Design review of a nanobody against the DNA ligase 4 BRCT domain

The target is the BRCT domain of DNA ligase 4 from Candida glabrata.

Target sequence: VPHFLFHGRIVFLLSDNNNIQKESFMVDAYGGKVTNELSSANLVIVVGAVTQRRINDIRKQISSEVIKQDHPPRIPDMVSEGWLYDCIKQNTQVAEDNYRL

Starting nanobody, numbered sequentially along its chain: QVQLQESGGGLVQAGGSLRLSCAASGRTFSDYAIGWFRQAPGKEREFVATVVLSFGATVYADFVKGRFTLSRDNAKNMVYLQMNSLKPEDTAVYYCGALSGRRLSKKPEDYDYWGQGTQVTVSS

In silico complex, binder last:
């Protein structure tokens, strides 16, 4: 398995119960970086059951932070954890579109 | 390239409602932010609301929060601005603009494409 599968990905792992150790390890082991700062992330992965209200609140937080910037950055994608697992299973970055929340 | 066409403007009494539509043509509607702006005579274009279509969270200008709702219909490549509780101060030409790259902006100069505009007139 290539150790660069997630090269360039700066991942915020969104969880309601902080049970993210497995997913954090998987991101790190395959060349990505995990961040505790939402504003630093270029990808958000939703781990486990997270309420739609919380997902919507995170979307609002991202939008409110981005809109204040003079040179607005690309908004990070927000995907289910299935994206992470399927990328590793298939040994390639699969399209995010089917996993977007 | 993206082509935009606004519709739904008109004359309405204060307190009334209108729904503006922005039809976008192109293969990848979800790649863009669609923003609504307005321009009264002698003034600069003023931000009203924006959304990145693939992301869904809408940002509204402070003056229109609560009265206007931006929504989308991905199947029809349409973005709507539902305008309720209209005031004479809302009288303007309303434009939709498109900004590529999954970005949000309140600045009209950041938008790559514009529609022709639709007139909204609110009588007292």
């Amino acid at each position: 398995v290539p150790h660069f599968l997630f090269h360039g990905r700066i991942v915020f792992l969104l969880s309601d119960n902080n049970n993210i150790q497995k997913e954090s390890f998987m991101v790190d082991a395959y060349g990505g970086k995990v961040t505790n700062e939402l504003s630093s992330a270029n990808l958000v992965i939703v781990v486990g059951a997270v309420t739609q209200r919380r997902i919507n609140d995170i979307r609002k937080q991202i939008s409110s932070e981005v809109i204040k910037q003079d040179h607005p950055p690309r908004i990070p994608d927000m995907v289910s954890e299935g994206w992470l697992y399927d990328c590793i299973k298939q040994n390639t970055q699969v399209a995010e579109d089917n996993y977007r929340l | 390239q993206v082509q935009l066409q606004e519709s739904g403007g008109g004359l309405v009494q204060a307190g009334g409602s209108l729904r503006l539509s922005c039809a976008a043509s192109g293969r990848t509607f979800s790649d863009y932010a669609i923003g609504w702006f307005r321009q009264a005579p002698g003034k600069e274009r003023e931000f009203v609301a924006t959304v990145v279509l693939s992301f869904g969270a809408t940002v509204y200008a402070d003056f229109v929060k609560g009265r206007f709702t931006l929504s989308r219909d991905n199947a029809k490549n349409m973005v709507y601005l539902q305008m309720n509780s209209l005031k004479p101060e809302d009288t303007a030409v309303y434009y939709c603009g498109a900004l590529s790259g999954r970005r949000l902006s309140k600045k009209p100069e950041d938008y790559d494409y514009w529609g022709q505009g639709t007139q909204v007139t609110v009588s007292s």

All structures and binding effects described here are computed estimates that only experiments could confirm.

Round 1 makes the change F55L in CDR2 of the starting nanobody, which is the first template. F55 rests against target residues R59, I62 and I75 and makes a backbone hydrogen bond to R59. The change is predicted to weaken binding and is not kept. The variant cannot be placed reliably on the target, so its contacts offer no explanation.

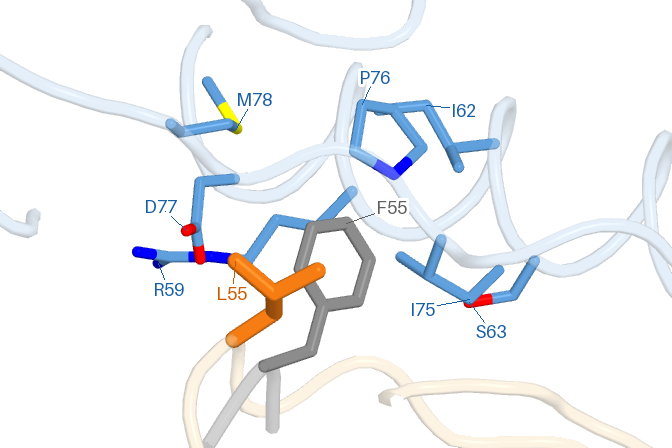
F55L beside target R59, I62 and I75, with the old side chain in gray, the new one in orange and target residues in blue. In every panel, a dashed line is a polar contact in that particular model; the discussion ignores those that don't recur across predictions.

Round 2 tries L104M in CDR3, where the leucine touches target S63 and I75. Predicted binding is about the same, and the template keeps its leucine. Methionine meets the same residues, which suggests that one hydrophobic side chain simply stands in for the other in this setting.

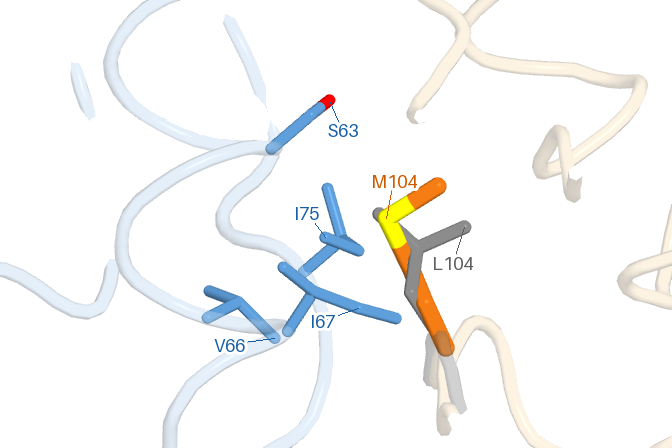
L104M with target S63, V66, I67 and I75.

Round 3 introduces D110Y in CDR3, replacing an aspartate that only grazes target P72. This is predicted to strengthen binding, and the variant becomes the template. The tyrosine lies against P72 and hydrogen bonds to target H71 and the backbone of D70, while nanobody A57 gains a backbone hydrogen bond to target S63. The benefit may come from covering the proline with a sizeable neutral side chain while removing a negative charge near the acidic D70.

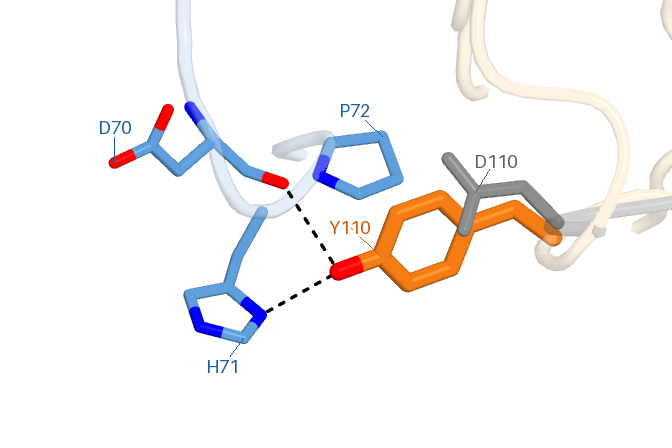
D110Y next to target D70, H71 and P72.

Round 4 tests R102W in CDR3. The arginine forms a salt bridge with target D77, pairs its backbone with that of I75 and leans on R74, although target R74 and R100 share its positive charge. Tryptophan is predicted to weaken binding greatly, so arginine stays. The R74 contact and backbone pairing survive, but the salt bridge goes, as does the bond from nanobody A57 to target S63. Pairing with D77 probably outweighs any repulsion from the nearby arginines.

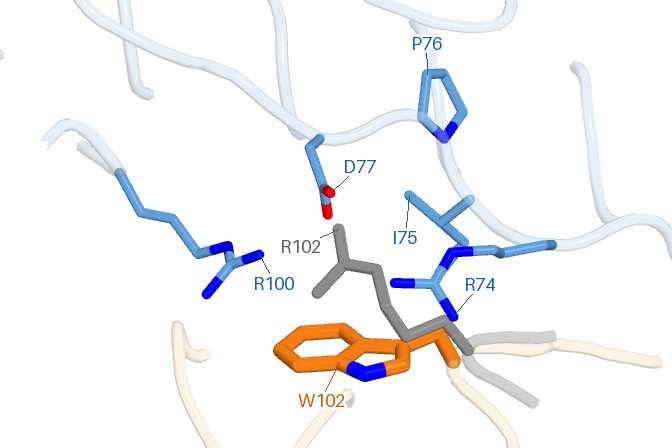
R102W among target R74, I75, D77 and R100.

Round 5 combines L104I and S105T in CDR3. In this template L104 contacts target S63, V66 and I75, and S105 sits against target P72. Together the changes are predicted to weaken binding, and neither is kept. Isoleucine retains V66 and I75 but trades S63 for I67, threonine still meets P72, and nanobody A57 loses its bond to S63. Both new side chains branch close to the backbone and might strain the loop, but their effects cannot be separated.

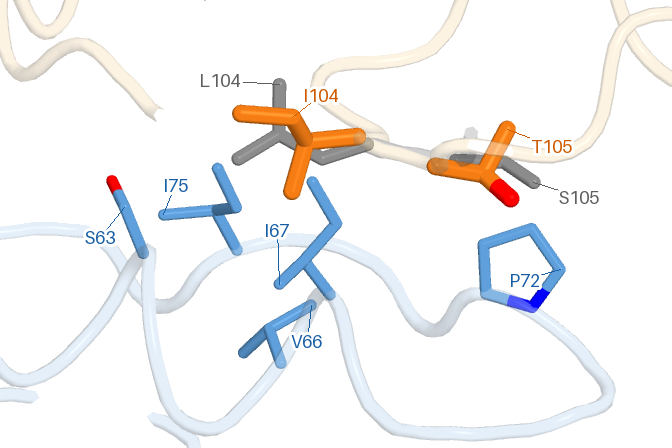
L104I and S105T with target S63, V66, I67, P72 and I75.

In round 6, S105N alone replaces the serine that touches target P72. The change is predicted to weaken binding sharply and is dropped. Asparagine keeps the P72 contact and even adds a hydrogen bond to the backbone of target Q69, so the contacts do not explain the loss. The loop may need a very small residue here.

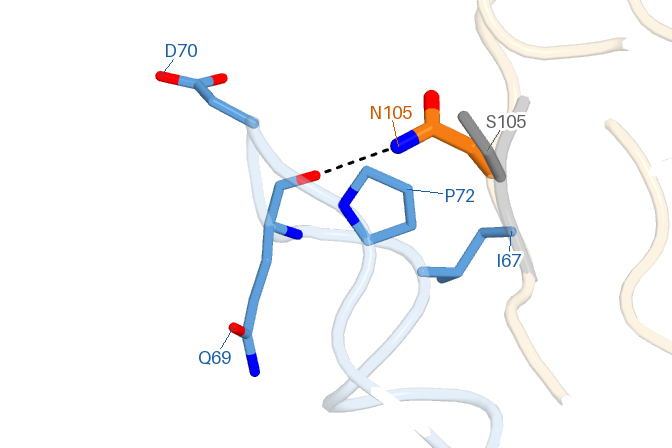
S105N near target I67, Q69, D70 and P72.

Round 7 pairs A57S in CDR2 with R103S in CDR3. A57 touches target R59 and K60 and bonds through its backbone to S63, while R103 lies along target P72 and P73. The pair is predicted to weaken binding, leaving the template as it is. S57 retains only R59, and S103 touches P72 and hydrogen bonds to the backbone at both prolines. The new bonds apparently fail to repay the lost contacts, though either change could be responsible.

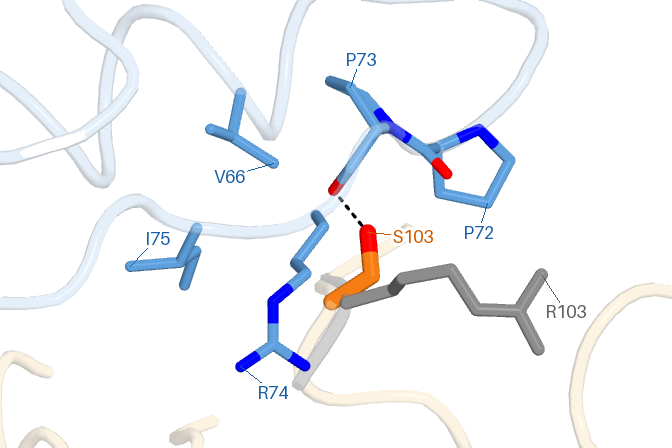
R103S with target P72, P73 and R74.

Round 8 tries Y110L, replacing the tyrosine that covers target P72 and hydrogen bonds to H71 and the D70 backbone. Binding is predicted to stay roughly level, and tyrosine remains in the template. Leucine keeps the P72 contact without those bonds. Elsewhere, nanobody K107 reaches target D70 and nanobody S105 loses touch with P72. This suggests that nonpolar bulk at position 110 matters more than the tyrosine's hydrogen bonds.

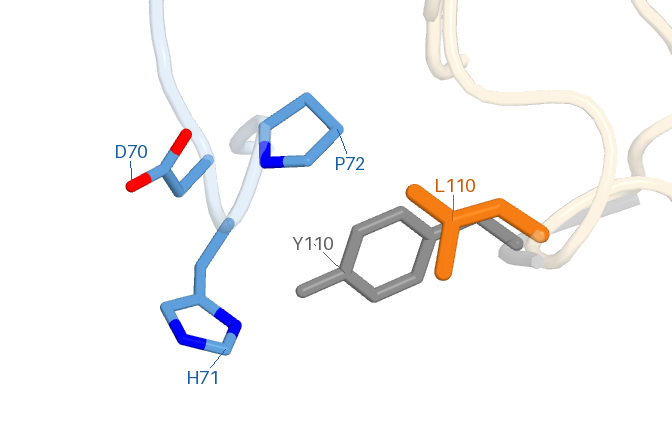
Y110L beside target D70, H71 and P72.

Round 9 repeats F55L, now on the template carrying Y110. Here F55 contacts target R59, I62, I75 and M78 and has its backbone bond to R59. Once again leucine is predicted to weaken binding and is set aside. It touches only I75, and both the R59 bond and the bond from nanobody A57 to target S63 disappear. Leucine is probably too small to span the surface that the aromatic ring covers.

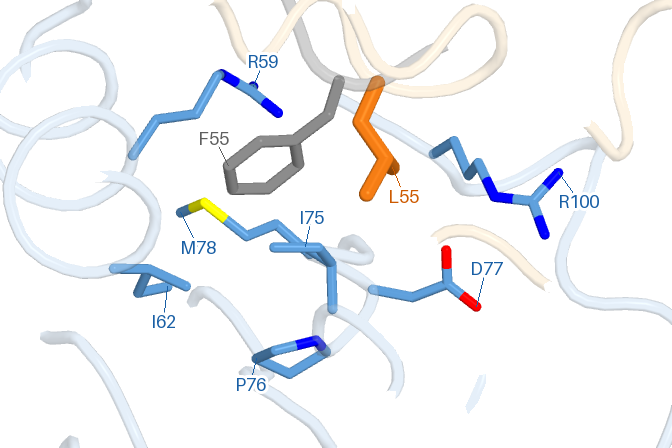
F55L with target R59, I62, I75 and M78.

Round 10 makes two CDR2 changes, F55W and T58P. F55 lies against target R59, I62, I75 and M78, whereas T58 has no lasting contact with the target. The combination is predicted to strengthen binding, and both changes enter the template. Tryptophan preserves the phenylalanine's contacts, including the backbone bond to R59, and adds a hydrogen bond to target S63. P58 makes no consistent contact either. The larger ring, with its hydrogen bond donor, may fit better, and proline may stiffen the loop, but neither is tested alone.

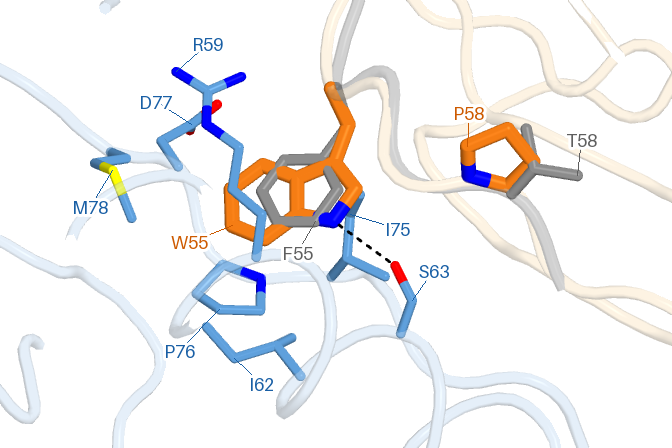
F55W and T58P with target R59, I62, S63, I75 and M78.

Round 11 returns to L104M, with the leucine touching target S63 and I75. This time the change is predicted to strengthen binding, and it is carried forward. Methionine keeps those contacts and extends to V66 and I67 on the target helix, while nanobody R102 gains a further hydrogen bond to the I75 backbone. Since the same change is neutral in round 2, the changes adopted in between may position the loop so that methionine's longer, flexible chain can reach more hydrophobic surface.

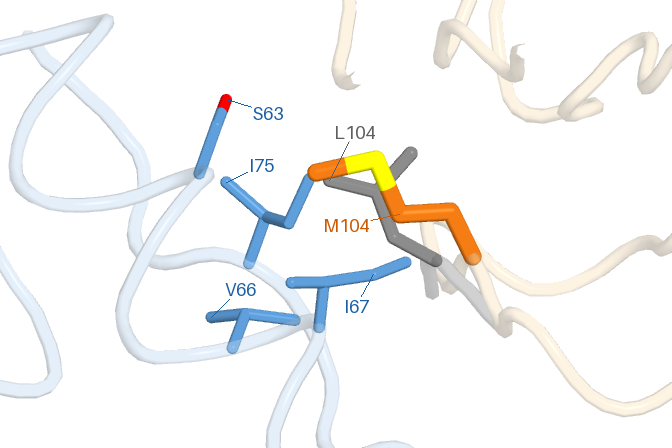
L104M alongside target S63, V66, I67 and I75.

Round 12 tests Y110E. The tyrosine now rests on target D70, H71 and P72 and bonds to the D70 backbone. Glutamate is predicted to weaken binding and is not adopted. It only brushes D70, and nanobody R103 and S105 both lose contact with P72. As with the original aspartate, a negative charge seems poorly suited to a target loop that carries its own acidic residue.

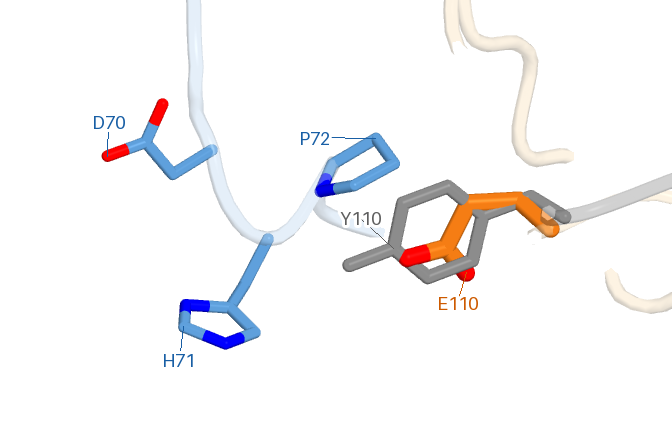
Y110E near target D70, H71 and P72.

Round 13 introduces R102L. The arginine touches target R74, forms its salt bridge with D77, and hydrogen bonds to the backbone of I75 and P76. The change is predicted to weaken binding, so the template stands. Leucine contacts R74 and I75 and keeps the backbone pairing with I75, but loses the salt bridge and the other hydrogen bonds. Taken with round 4, this suggests that hydrophobic contact cannot replace the arginine's polar interactions.

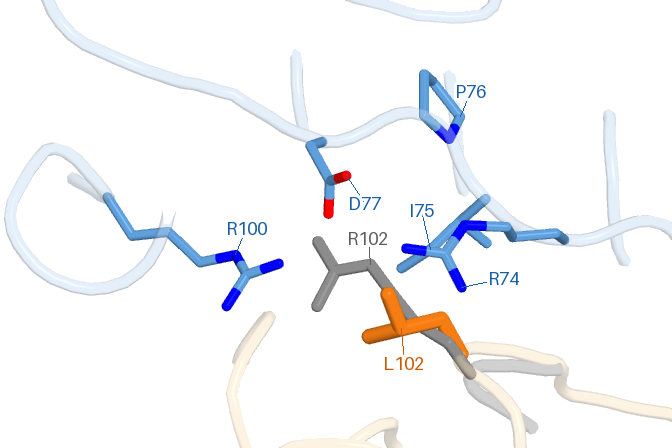
R102L with target R74, I75, P76 and D77.

In round 14, Y110P replaces the tyrosine lying across target D70, H71 and P72. Proline is predicted to weaken binding and is discarded. It touches only P72. Leucine does the same without penalty on an earlier template, so the cost may come from proline's shorter reach or its constraint on the backbone.

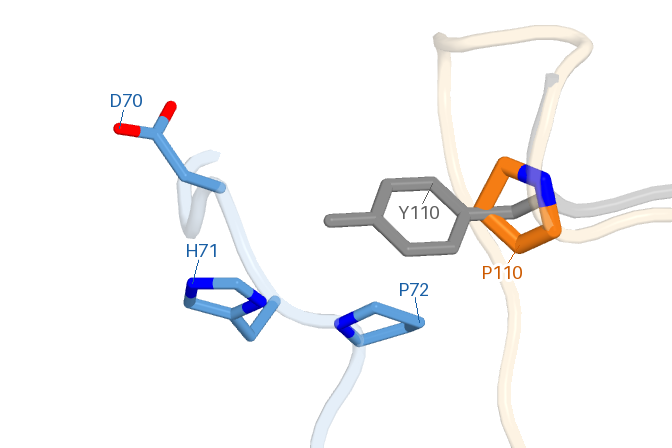
Y110P next to target D70, H71 and P72.

Round 15 tries W55Q, where the tryptophan covers target R59, I62, I75 and M78 and hydrogen bonds to S63. This is predicted to weaken binding, and tryptophan is retained. Glutamine keeps only the backbone bond to R59, and target I75 loses contact with nanobody M104 while gaining it with R102. A slender polar side chain is probably a poor substitute for a broad ring on this largely hydrophobic patch.

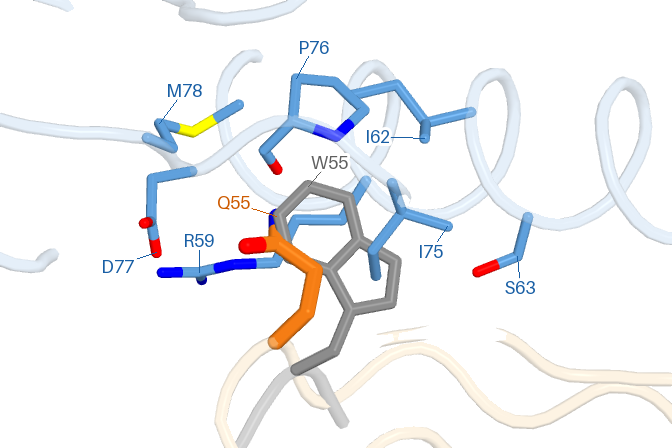
W55Q among target R59, I62, S63, I75 and M78.

Round 16 makes the CDR2 change V52I, at a valine that touches target I75. Predicted binding is essentially unchanged, and valine stays. Isoleucine also meets I75, while nanobody M104 loses its contact there. The two nanobody residues may share limited room around I75, so that extra bulk brings no net gain.

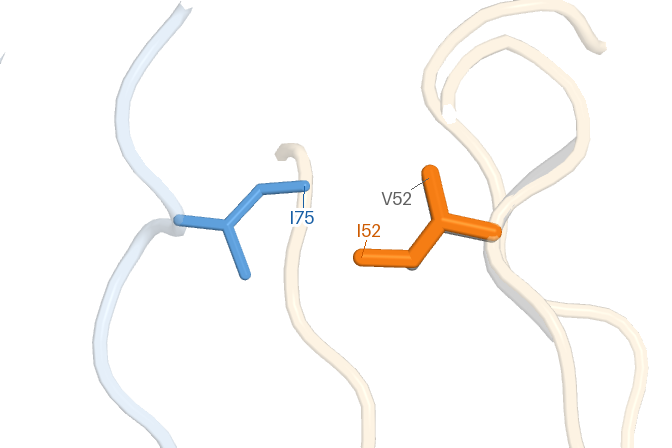
V52I beside target I75.

Round 17 combines V52T with S105T, at residues that touch target I75 and P72 respectively. The pair is predicted to weaken binding greatly and is not kept. T52 scarcely reaches I75, while T105 still meets P72. Nanobody W55 loses its bond to target S63, and R102 loses its side-chain bonds to the backbone of target I75 and P76, although nanobody K107 gains a bond to the target D70 backbone. A hydroxyl beside the hydrophobic I75 could unsettle the interface, but S105T also appears in round 5's unfavorable pair and may contribute.

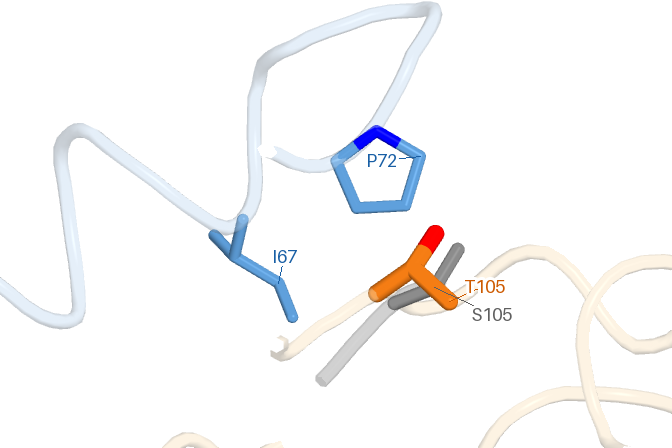
S105T with target I67 and P72.

The best design is the template from round 11, carrying F55W, T58P, L104M and D110Y. Together these changes are predicted to strengthen binding greatly over the starting nanobody, with moderate confidence in the modelled interface.

Final sequence: QVQLQESGGGLVQAGGSLRLSCAASGRTFSDYAIGWFRQAPGKEREFVATVVLSWGAPVYADFVKGRFTLSRDNAKNMVYLQMNSLKPEDTAVYYCGALSGRRMSKKPEYYDYWGQGTQVTVSS

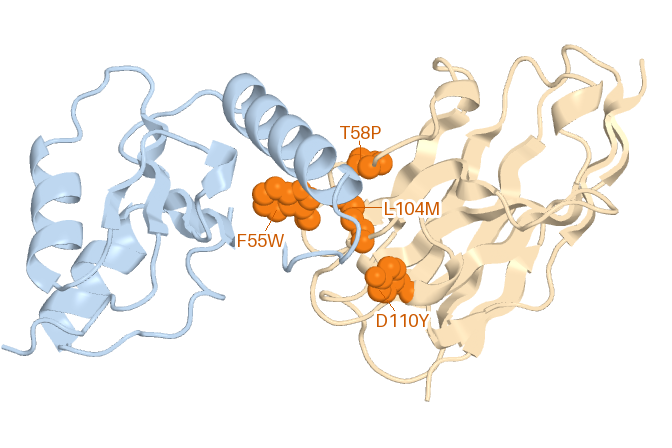
The final complex, with the target in pale blue, the nanobody in pale orange and the side chains changed by F55W, T58P, L104M and D110Y as orange spheres.

The predictions favor a binder that covers the target's helix face from R59 to I67, together with I75 and M78, using mainly hydrophobic side chains. On the nanobody, that means a large aromatic at position 55, valine or isoleucine at 52, and methionine at 104, whose advantage appears with W55, P58 and Y110 in place. They also favor arginine at 102, to pair with target D77 and bond to the neighboring backbone, and a sizeable uncharged residue such as tyrosine or leucine at 110, against target P72. Serine remains the preferred residue at 105.

The predictions argue against leucine or glutamine at 55, hydrophobic replacements at 102, asparagine at 105, and acidic residues or proline at 110. V52T, A57S, R103S, L104I and S105T deserve caution, though each is tested only as part of a pair. Across these models, an added hydrogen bond is an unreliable sign of improvement, and the favored changes extend nonpolar contact while preserving the salt bridge to target D77.